# Minibinder substitutions at a helix-and-loop site on ribonuclease H

A tryptophan on a helix distinguishes this site on ribonuclease H from Pseudomonadota. With a tyrosine, a methionine and a second tryptophan, it forms a hydrophobic patch bordered by polar and charged residues.

Target sequence: MIEIYTDGSCLENPGNGGWAAIINDDGKIEKISGSEKNTTNNRMELMAPIEALGKINKKKKVKIFTDSQYVKMGITNWIHNWIKNNWQTSKKEDVKNKDLWLNLYKLTQSLDIEWHWVKAHAGNTLNEEVDALAKDAAKSN

Starting binder, 72 residues: QEPPISMKFVRTVEDQDRFFKNLLGNNEKYFKEYKRKLSKRKGSTLLSKSELTDMSAAILDNDMDAAFRVLQ

In silico complex, binder last:
């Protein structure tokens, strides 16, 4: 089983952002992070799972832990409607962050994924570590 | 903070109000504005699945202008 802890952060929103993920593949730990200028917190929260899932090349169950309501609501609720409506809003505009949502959706179709929403700062050590990694990445811009 | 209620369980205006009250947090100004705009709608006060999607996505993207435009 693979467990993935993700977080995104922006110093200002919009502004300098960072994303991070910790990948635990049956006890084998890998940590990844990145930064981006002129971005948003929600874009960084999407980038973290995209980058982490892109590294998975095994047919194992994947558990993803995130504190992002935006990511969870998109994956569990909004995405079904967006697919039916060709990724447009009811006002016939492209869904915001469509580029990242399409990428994330494609990745989730090829993997056995279970999403776990966690409360921010709830004392989980890896969620706290990934939060620090994302913030450090945002600062390194 | 608890995760928001799933849109699948929004079946009445009361369900819808609970959903948006939770989503808007404790921001009473925004919730009052939601109720005011909802009461002035020409059609149904119960939003379609597409309208629920658009409004909740706009709220979580911190775009309240886009959110309230759904109710027009």
């Amino acid at each position: 089983m693979i467990e993935i802890y993700t977080d995104g952060s922006c110093l200002e929103n919009p502004g300098n952002g960072g994303w991070a993920a910790i990948i635990n593949d049956d006890g084998k730990i890998e940590k990844i992070s990145g930064s981006e200028k002129n971005t948003t917190n929600n874009r960084m929260e999407l980038m973290a799972p995209i980058e982490a899932l892109g590294k998975i090349n095994k047919k194992k169950k994947v558990k993803i832990f995130t504190d992002s309501q935006y990511v969870k609501m998109g994956i569990t609720n909004w995405i079904h409607n967006w697919i039916k409506n060709n990724w447009q809003t009811s006002k016939k505009e492209d869904v915001k962050n469509k580029d990242l949502w399409l990428n994330l959706y494609k990745l989730t179709q090829s993997l056995d994924i279970e999403w776990h929403w966690v409360k921010a700062h709830a004392g989980n050590t890896l969620n706290e570590e990934v939060d620090a990694l994302a913030k450090d990445a945002a600062k390194s811009n | 903070q608890e995760p928001p209620i799933s849109m699948k369980f929004v079946r009445t205006v009361e369900d819808q109000d609970r959903f948006f009250k939770n989503l808007l947090g404790n921001n009473e100004k925004y919730f009052k504005e939601y109720k005011r705009k909802l009461s002035k709608r020409k059609g149904s006060t119960l939003l379609s699945k597409s309208e629920l999607t658009d409004m909740s996505a706009a709220i979580l993207d911190n775009d309240m202008d886009a959110a309230f435009r759904v109710l027009q």

All structures and binding changes described here are computed, not measured. The binder's third helix supplies most of the starting interface. Each candidate carries substitutions in the binder and is compared with the reference, the best design up to that point.

## The central patch and its rim

P4M+S56W leaves predicted affinity essentially unchanged. The binder's Ser56, in the third helix, hydrogen-bonds to target Trp78, whereas tryptophan lies against target Met73, Asn77 and Trp78. Contacts made by binder Ser6, Met7 and Phe19 disappear, perhaps offsetting the new packing. Loop position 4 makes no lasting contact in either form, and the starting design remains the reference.

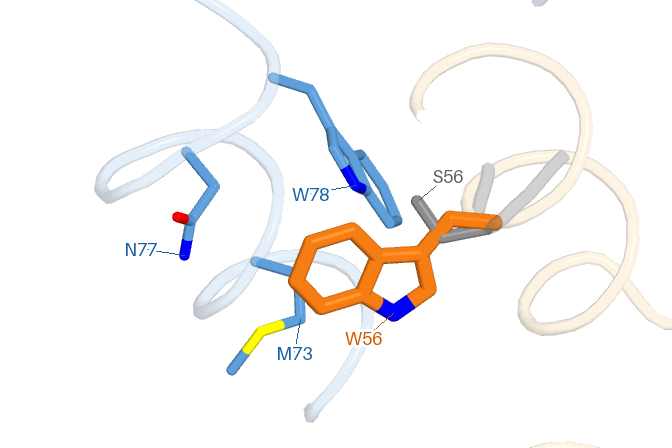
S56W beside target Met73, Asn77 and Trp78, with the old side chain in gray, the new in orange and target residues in blue. Dashes in these pictures mark polar contacts in a single prediction; only those that persist from model to model count as bonds in the text.

S56L produces a large predicted loss. Leucine cannot form serine's hydrogen bond to target Trp78, and the binder is no longer placed reliably. Because the bulkier tryptophan is tolerated, size alone does not explain the result.

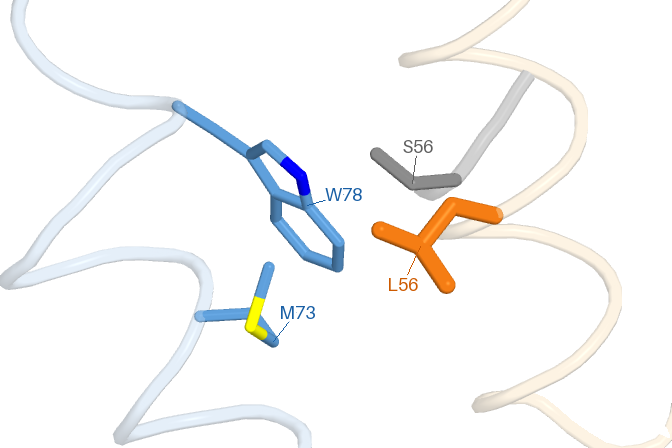
S56L with target Met73 and Trp78.

With S6D, predicted affinity rises, and this candidate becomes the reference. In the binder's N-terminal loop, Ser6 and the Met7 backbone both hydrogen-bond to target Asn77. Those bonds are lost and the aspartate only grazes Asn77, so the contacts do not account for the gain.

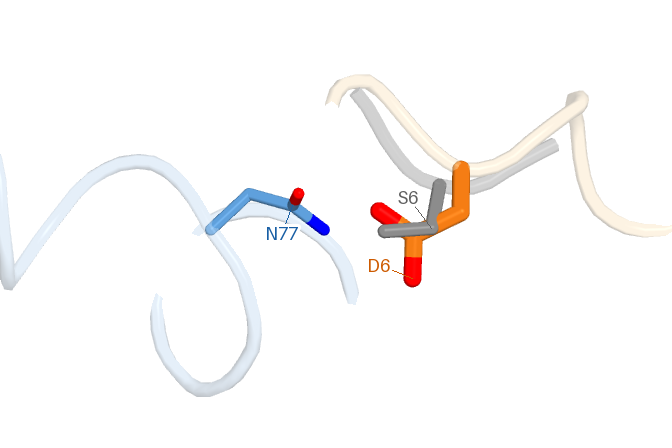
S6D next to target Asn77.

P3E+S50L brings a further predicted gain and is carried forward with S6D. In the binder's loop, Pro3 only brushes target Gln69, while Glu3 forms a salt bridge with target Lys72. In the third helix, Leu50 trades serine's hydrogen bonds to target Asn81 and Asn85 for packing against both and Ser90. Binder Asp54 and Ala57 also engage target Trp82, suggesting a better-seated helix, although this candidate cannot apportion the credit.

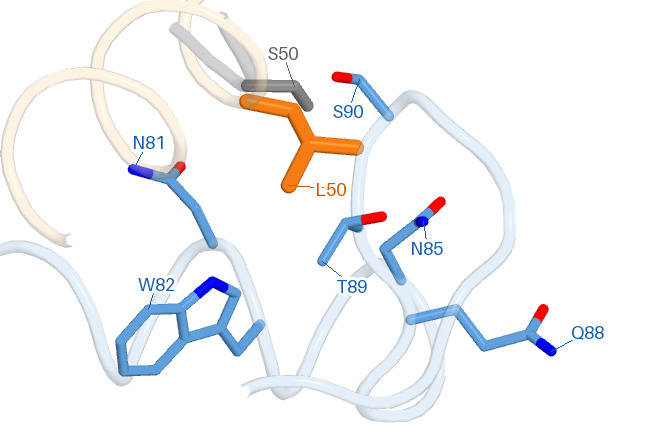
S50L among target Asn81, Trp82, Asn85 and Ser90.

## The acidic residues of the third helix

Predicted affinity falls sharply with M7V+D61T. The binder's Asp61 hydrogen-bonds to target Asn42 and forms a salt bridge with target Lys96; threonine keeps only packing against the lysine. Binder Val7 gains a backbone hydrogen bond to target Asn77. The lost polar contacts are a plausible cause, but either substitution may contribute.

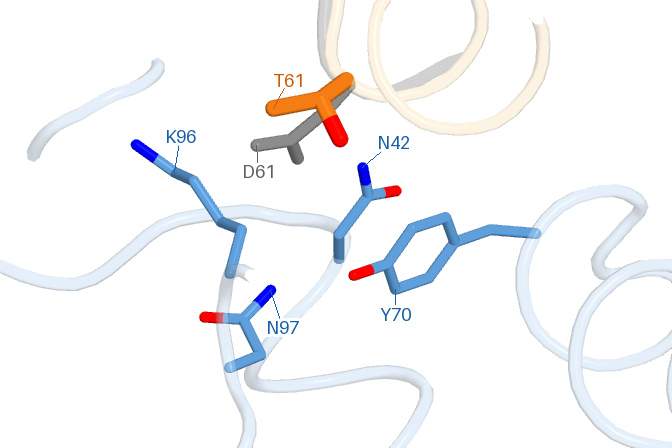
D61T with target Asn42, Tyr70, Lys96 and Asn97.

D54N is predicted to weaken binding greatly. The binder's Asp54 rests against target Thr89 and hydrogen-bonds to Trp82 and to both the side chain and backbone of Ser90. Asparagine retains all but the backbone bond. This target loop probably suits a carboxylate, whose oxygens both accept hydrogen bonds, better than a neutral amide.

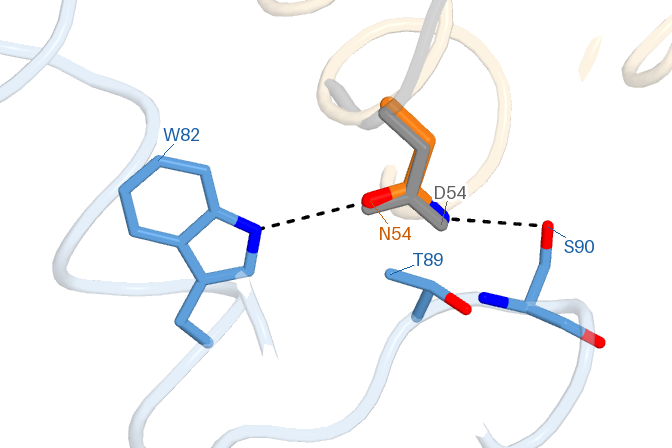
D54N with target Trp82, Thr89 and Ser90.

The same exchange further along the helix, D61N, has little effect on predicted affinity and is not retained. Binder Asn61 loses the salt bridge to target Lys96 but still lies against it, keeps the hydrogen bond to target Asn42 and adds packing with Tyr70. Charge therefore appears dispensable here, and the bond to Asn42 may matter more.

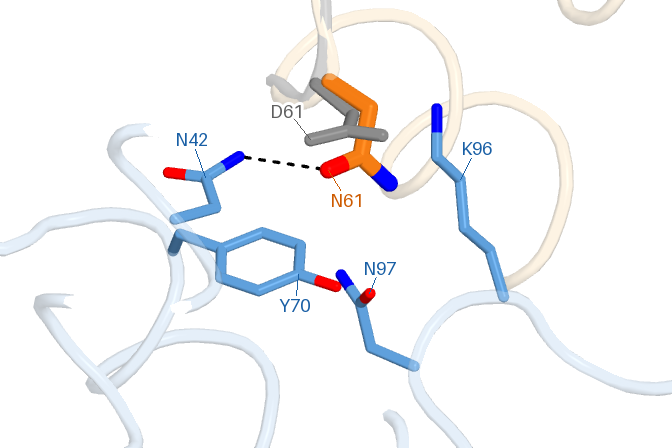
D61N beside target Asn42, Tyr70, Lys96 and Asn97.

## The hydrophobic patch and the N-terminal loop

P4L+L60S gives a predicted loss. The binder's Leu60, in the third helix, nestles among target Gln69, Tyr70, Met73 and Trp78. Serine keeps the backbone hydrogen bond to target Asn42 but no longer reaches Gln69 or Met73. Reduced hydrophobic burial is a likely cause, though binder position 4 also leaves target Gln69 and binder Asp61 loses its salt bridge.

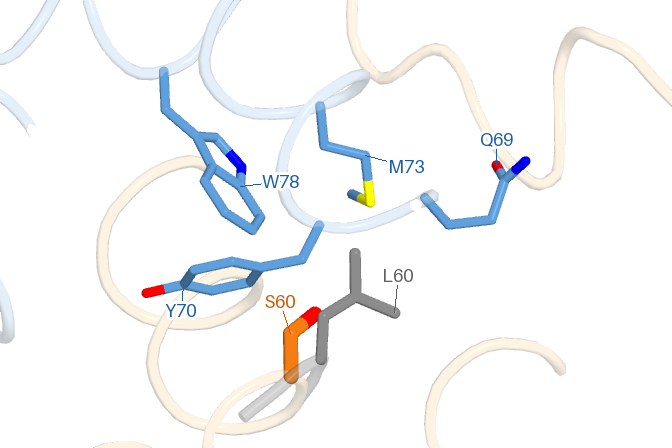
L60S against target Gln69, Tyr70, Met73 and Trp78.

For M7Q+V70K, predicted affinity decreases steeply. Unlike the loosely associated methionine, binder Gln7 packs against target Met73 and hydrogen-bonds to Trp78. Position 70, in the binder's fourth helix, stays in marginal contact with target Lys91, while binder Asp54 loses its bond to target Trp82. A polar group on the hydrophobic patch or repulsion between lysines could be responsible.

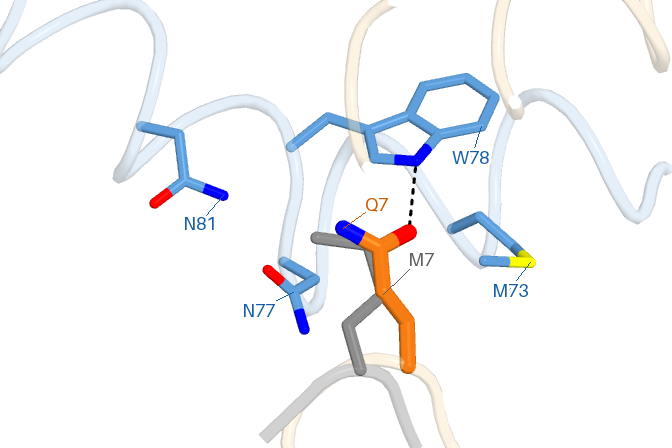
M7Q near target Met73, Asn77, Trp78 and Asn81.

E3W is predicted to be roughly neutral, so the reference keeps Glu3. Tryptophan replaces the salt bridge to target Lys72 with packing across target Ser68, Gln69, Lys72 and Trp117. This edge of the site seems to accept either a complementary charge or a broad aromatic surface.

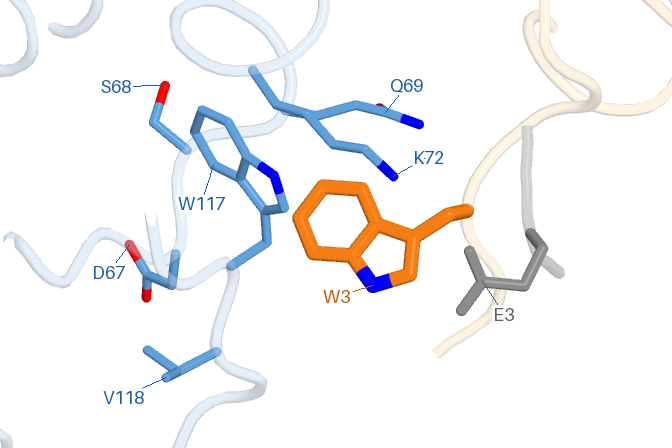
E3W with target Ser68, Gln69, Lys72 and Trp117.

## Polar contacts along the third helix

A large predicted loss follows E51L+D61T. In the reference, binder Glu51 scarcely meets target Ser90, whereas binder Asp61 engages target Asn42 and Lys96. The candidate yields no dependable structure of the complex. Threonine at position 61 is shared with an earlier large loss, which casts suspicion on this short, branched residue without isolating it.

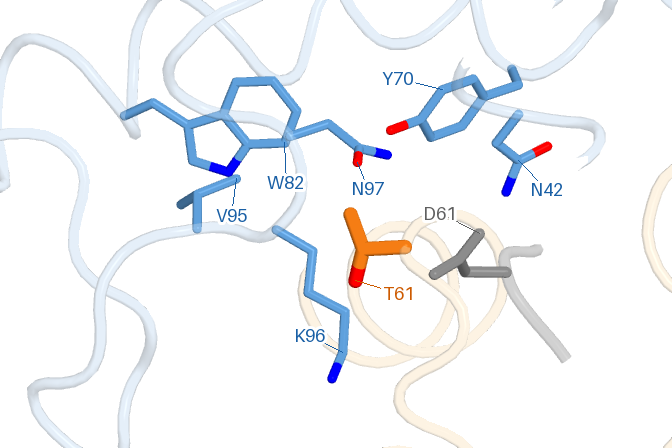
D61T amid target Asn42, Tyr70, Trp82 and Lys96.

Q1A+D54M is predicted to weaken binding severely, and its binding geometry is uncertain. The binder's Gln1 has no stable contact to lose, so the likelier cause is methionine, which cannot reproduce aspartate's hydrogen bonds to target Trp82 and Ser90.

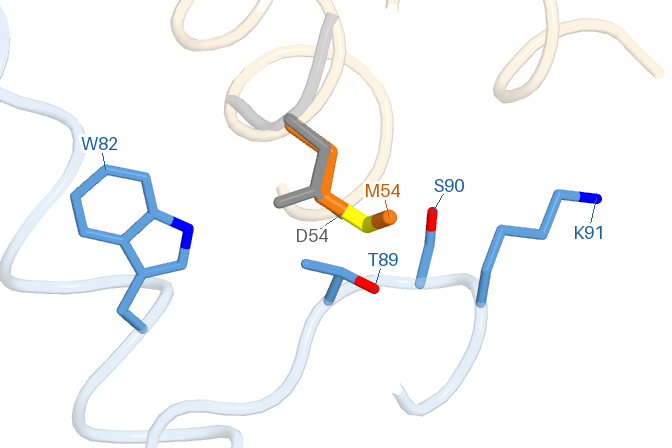
D54M, laid onto the earlier design's pose, with target Trp82, Thr89, Ser90 and Lys91.

With D54A alone, predicted affinity falls far below that of the reference. Alanine forfeits the hydrogen bonds to target Trp82 and Ser90 and the packing against Thr89. Binder Ala57, Asp61 and Gln72 also lose contacts, suggesting that the aspartate helps position the wider interface.

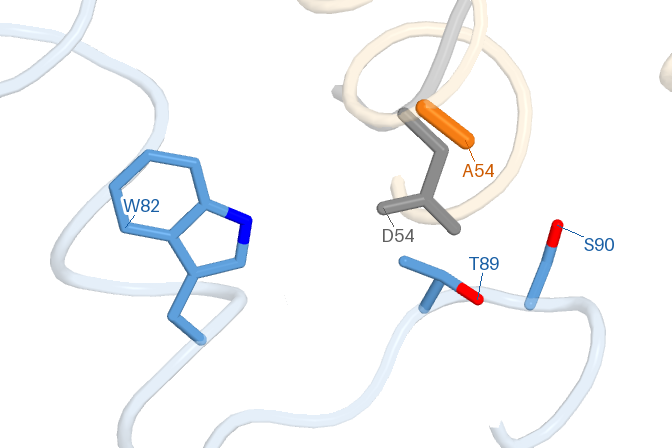
D54A facing target Trp82, Thr89 and Ser90.

D54E gives a predicted loss, though a smaller one than the other replacements at this position. Glutamate keeps the hydrogen bonds to the side chain and backbone of target Ser90 but misses target Trp82. The carboxylate apparently preserves part of the interaction, while the extra methylene spoils the fit.

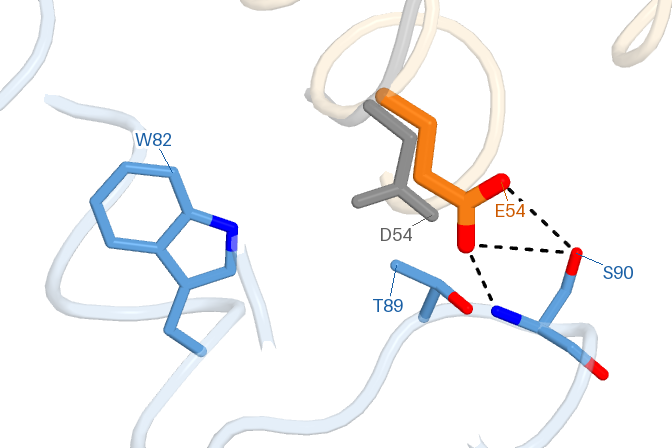
D54E alongside target Trp82, Thr89 and Ser90.

## The asparagine rim and the tryptophan pair

Predicted affinity decreases with P4W+L50S. Binder Trp4 lacks proline's contact with target Gln69, and Ser50 returns to hydrogen bonding with target Asn81 and Asn85. Binder Asp54 and Ala57 both disengage from target Trp82, consistent with leucine helping to seat the helix, although the two substitutions are not separated.

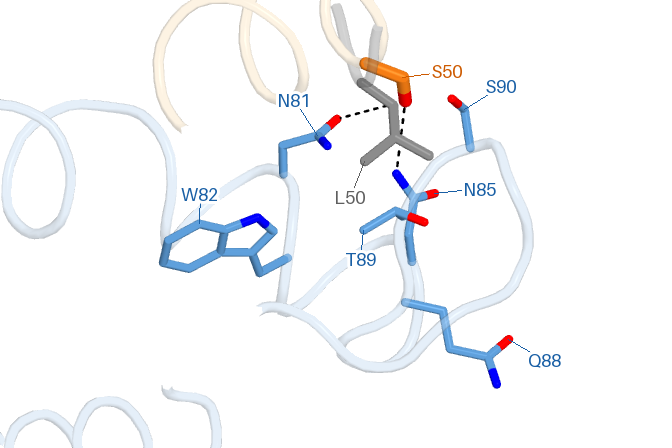
L50S among target Asn81, Trp82, Asn85 and Ser90.

The single substitution L50N is also predicted to weaken binding. Asparagine hydrogen-bonds to target Asn85 but gives up leucine's packing, and the same contacts with target Trp82 vanish. Despite its polarity, this rim seems better served by a nonpolar side chain lying across it.

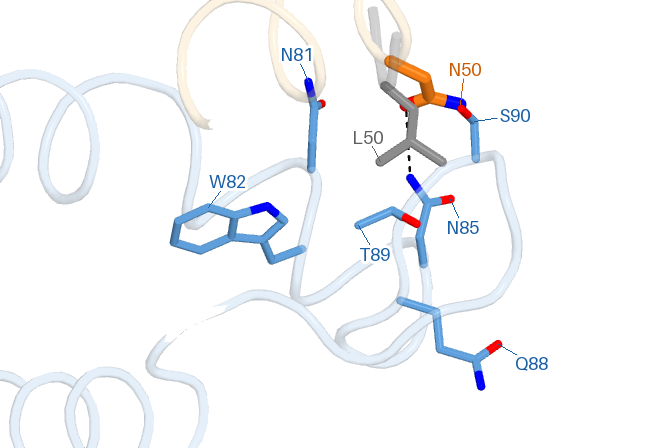
L50N with target Asn81, Trp82, Asn85 and Ser90.

M7V on its own lowers predicted affinity. Methionine skims target Met73, Asn77, Trp78 and Asn81, and valine reaches only the asparagines; such faint contacts explain little. The loss is smaller than with M7V+D61T, implying that threonine adds a penalty of its own.

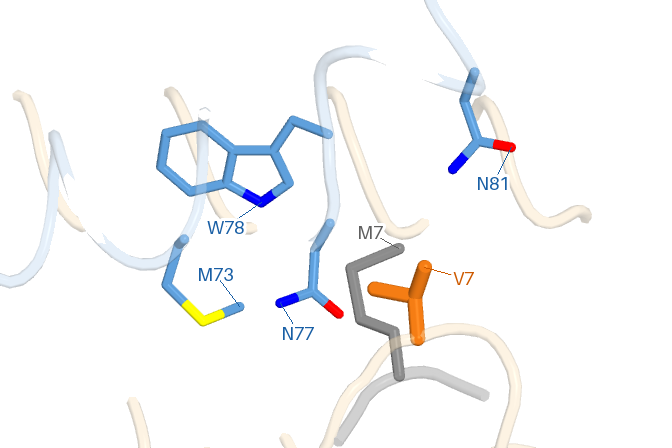
M7V near target Met73, Asn77, Trp78 and Asn81.

A57I+V70A results in a predicted loss. The binder's Ala57 sits against target Trp78 and Trp82, and isoleucine extends that packing to Tyr70. However, binder Thr53 loses its hydrogen bond to target Asn81, as does binder Asp54 to target Trp82. The added bulk may displace the helix, though an effect from the binder's peripheral position 70 cannot be excluded.

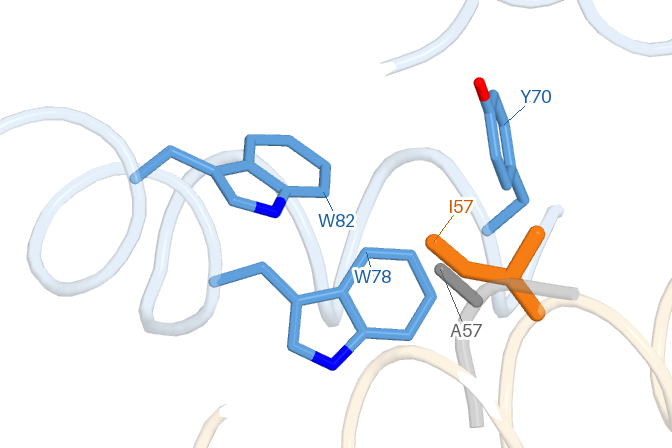
A57I against target Tyr70, Trp78 and Trp82.

## The whole interface

The best design of the series carries P3E+S6D+S50L and shows a large predicted gain over the start, with a confidently modelled interface.

Final sequence: QEEPIDMKFVRTVEDQDRFFKNLLGNNEKYFKEYKRKLSKRKGSTLLSKLELTDMSAAILDNDMDAAFRVLQ

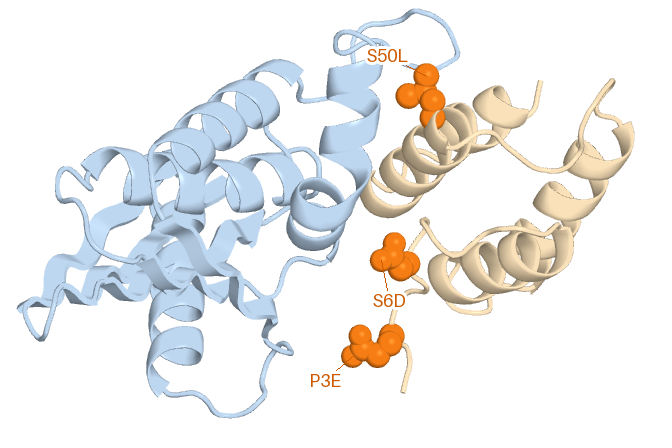
The final complex, with the target in pale blue, the binder in pale orange and the side chains of P3E+S6D+S50L as orange spheres.

The predictions favor a binder helix that covers the target's hydrophobic patch and makes precise polar contacts around it. The clearest preference is for aspartate at binder position 54, bridging target Trp82 and Ser90. Leucine is favored at position 50 on the asparagine rim and, less certainly, at position 60 on the patch, with a small residue probably best at 57. Position 61 accepts aspartate or asparagine, both of which reach target Asn42. Serine or tryptophan serves at binder position 56, and glutamate or tryptophan at 3. In the binder's loop, Asp6 and Met7 are preferred for reasons the contacts leave open.

The predictions argue against replacing binder Asp54, and against leucine at 56, threonine at 61, valine at 7 or small polar residues at 50. Added contacts alone do not ensure a predicted gain, particularly when the hydrogen bonds of binder Asp54 are disturbed.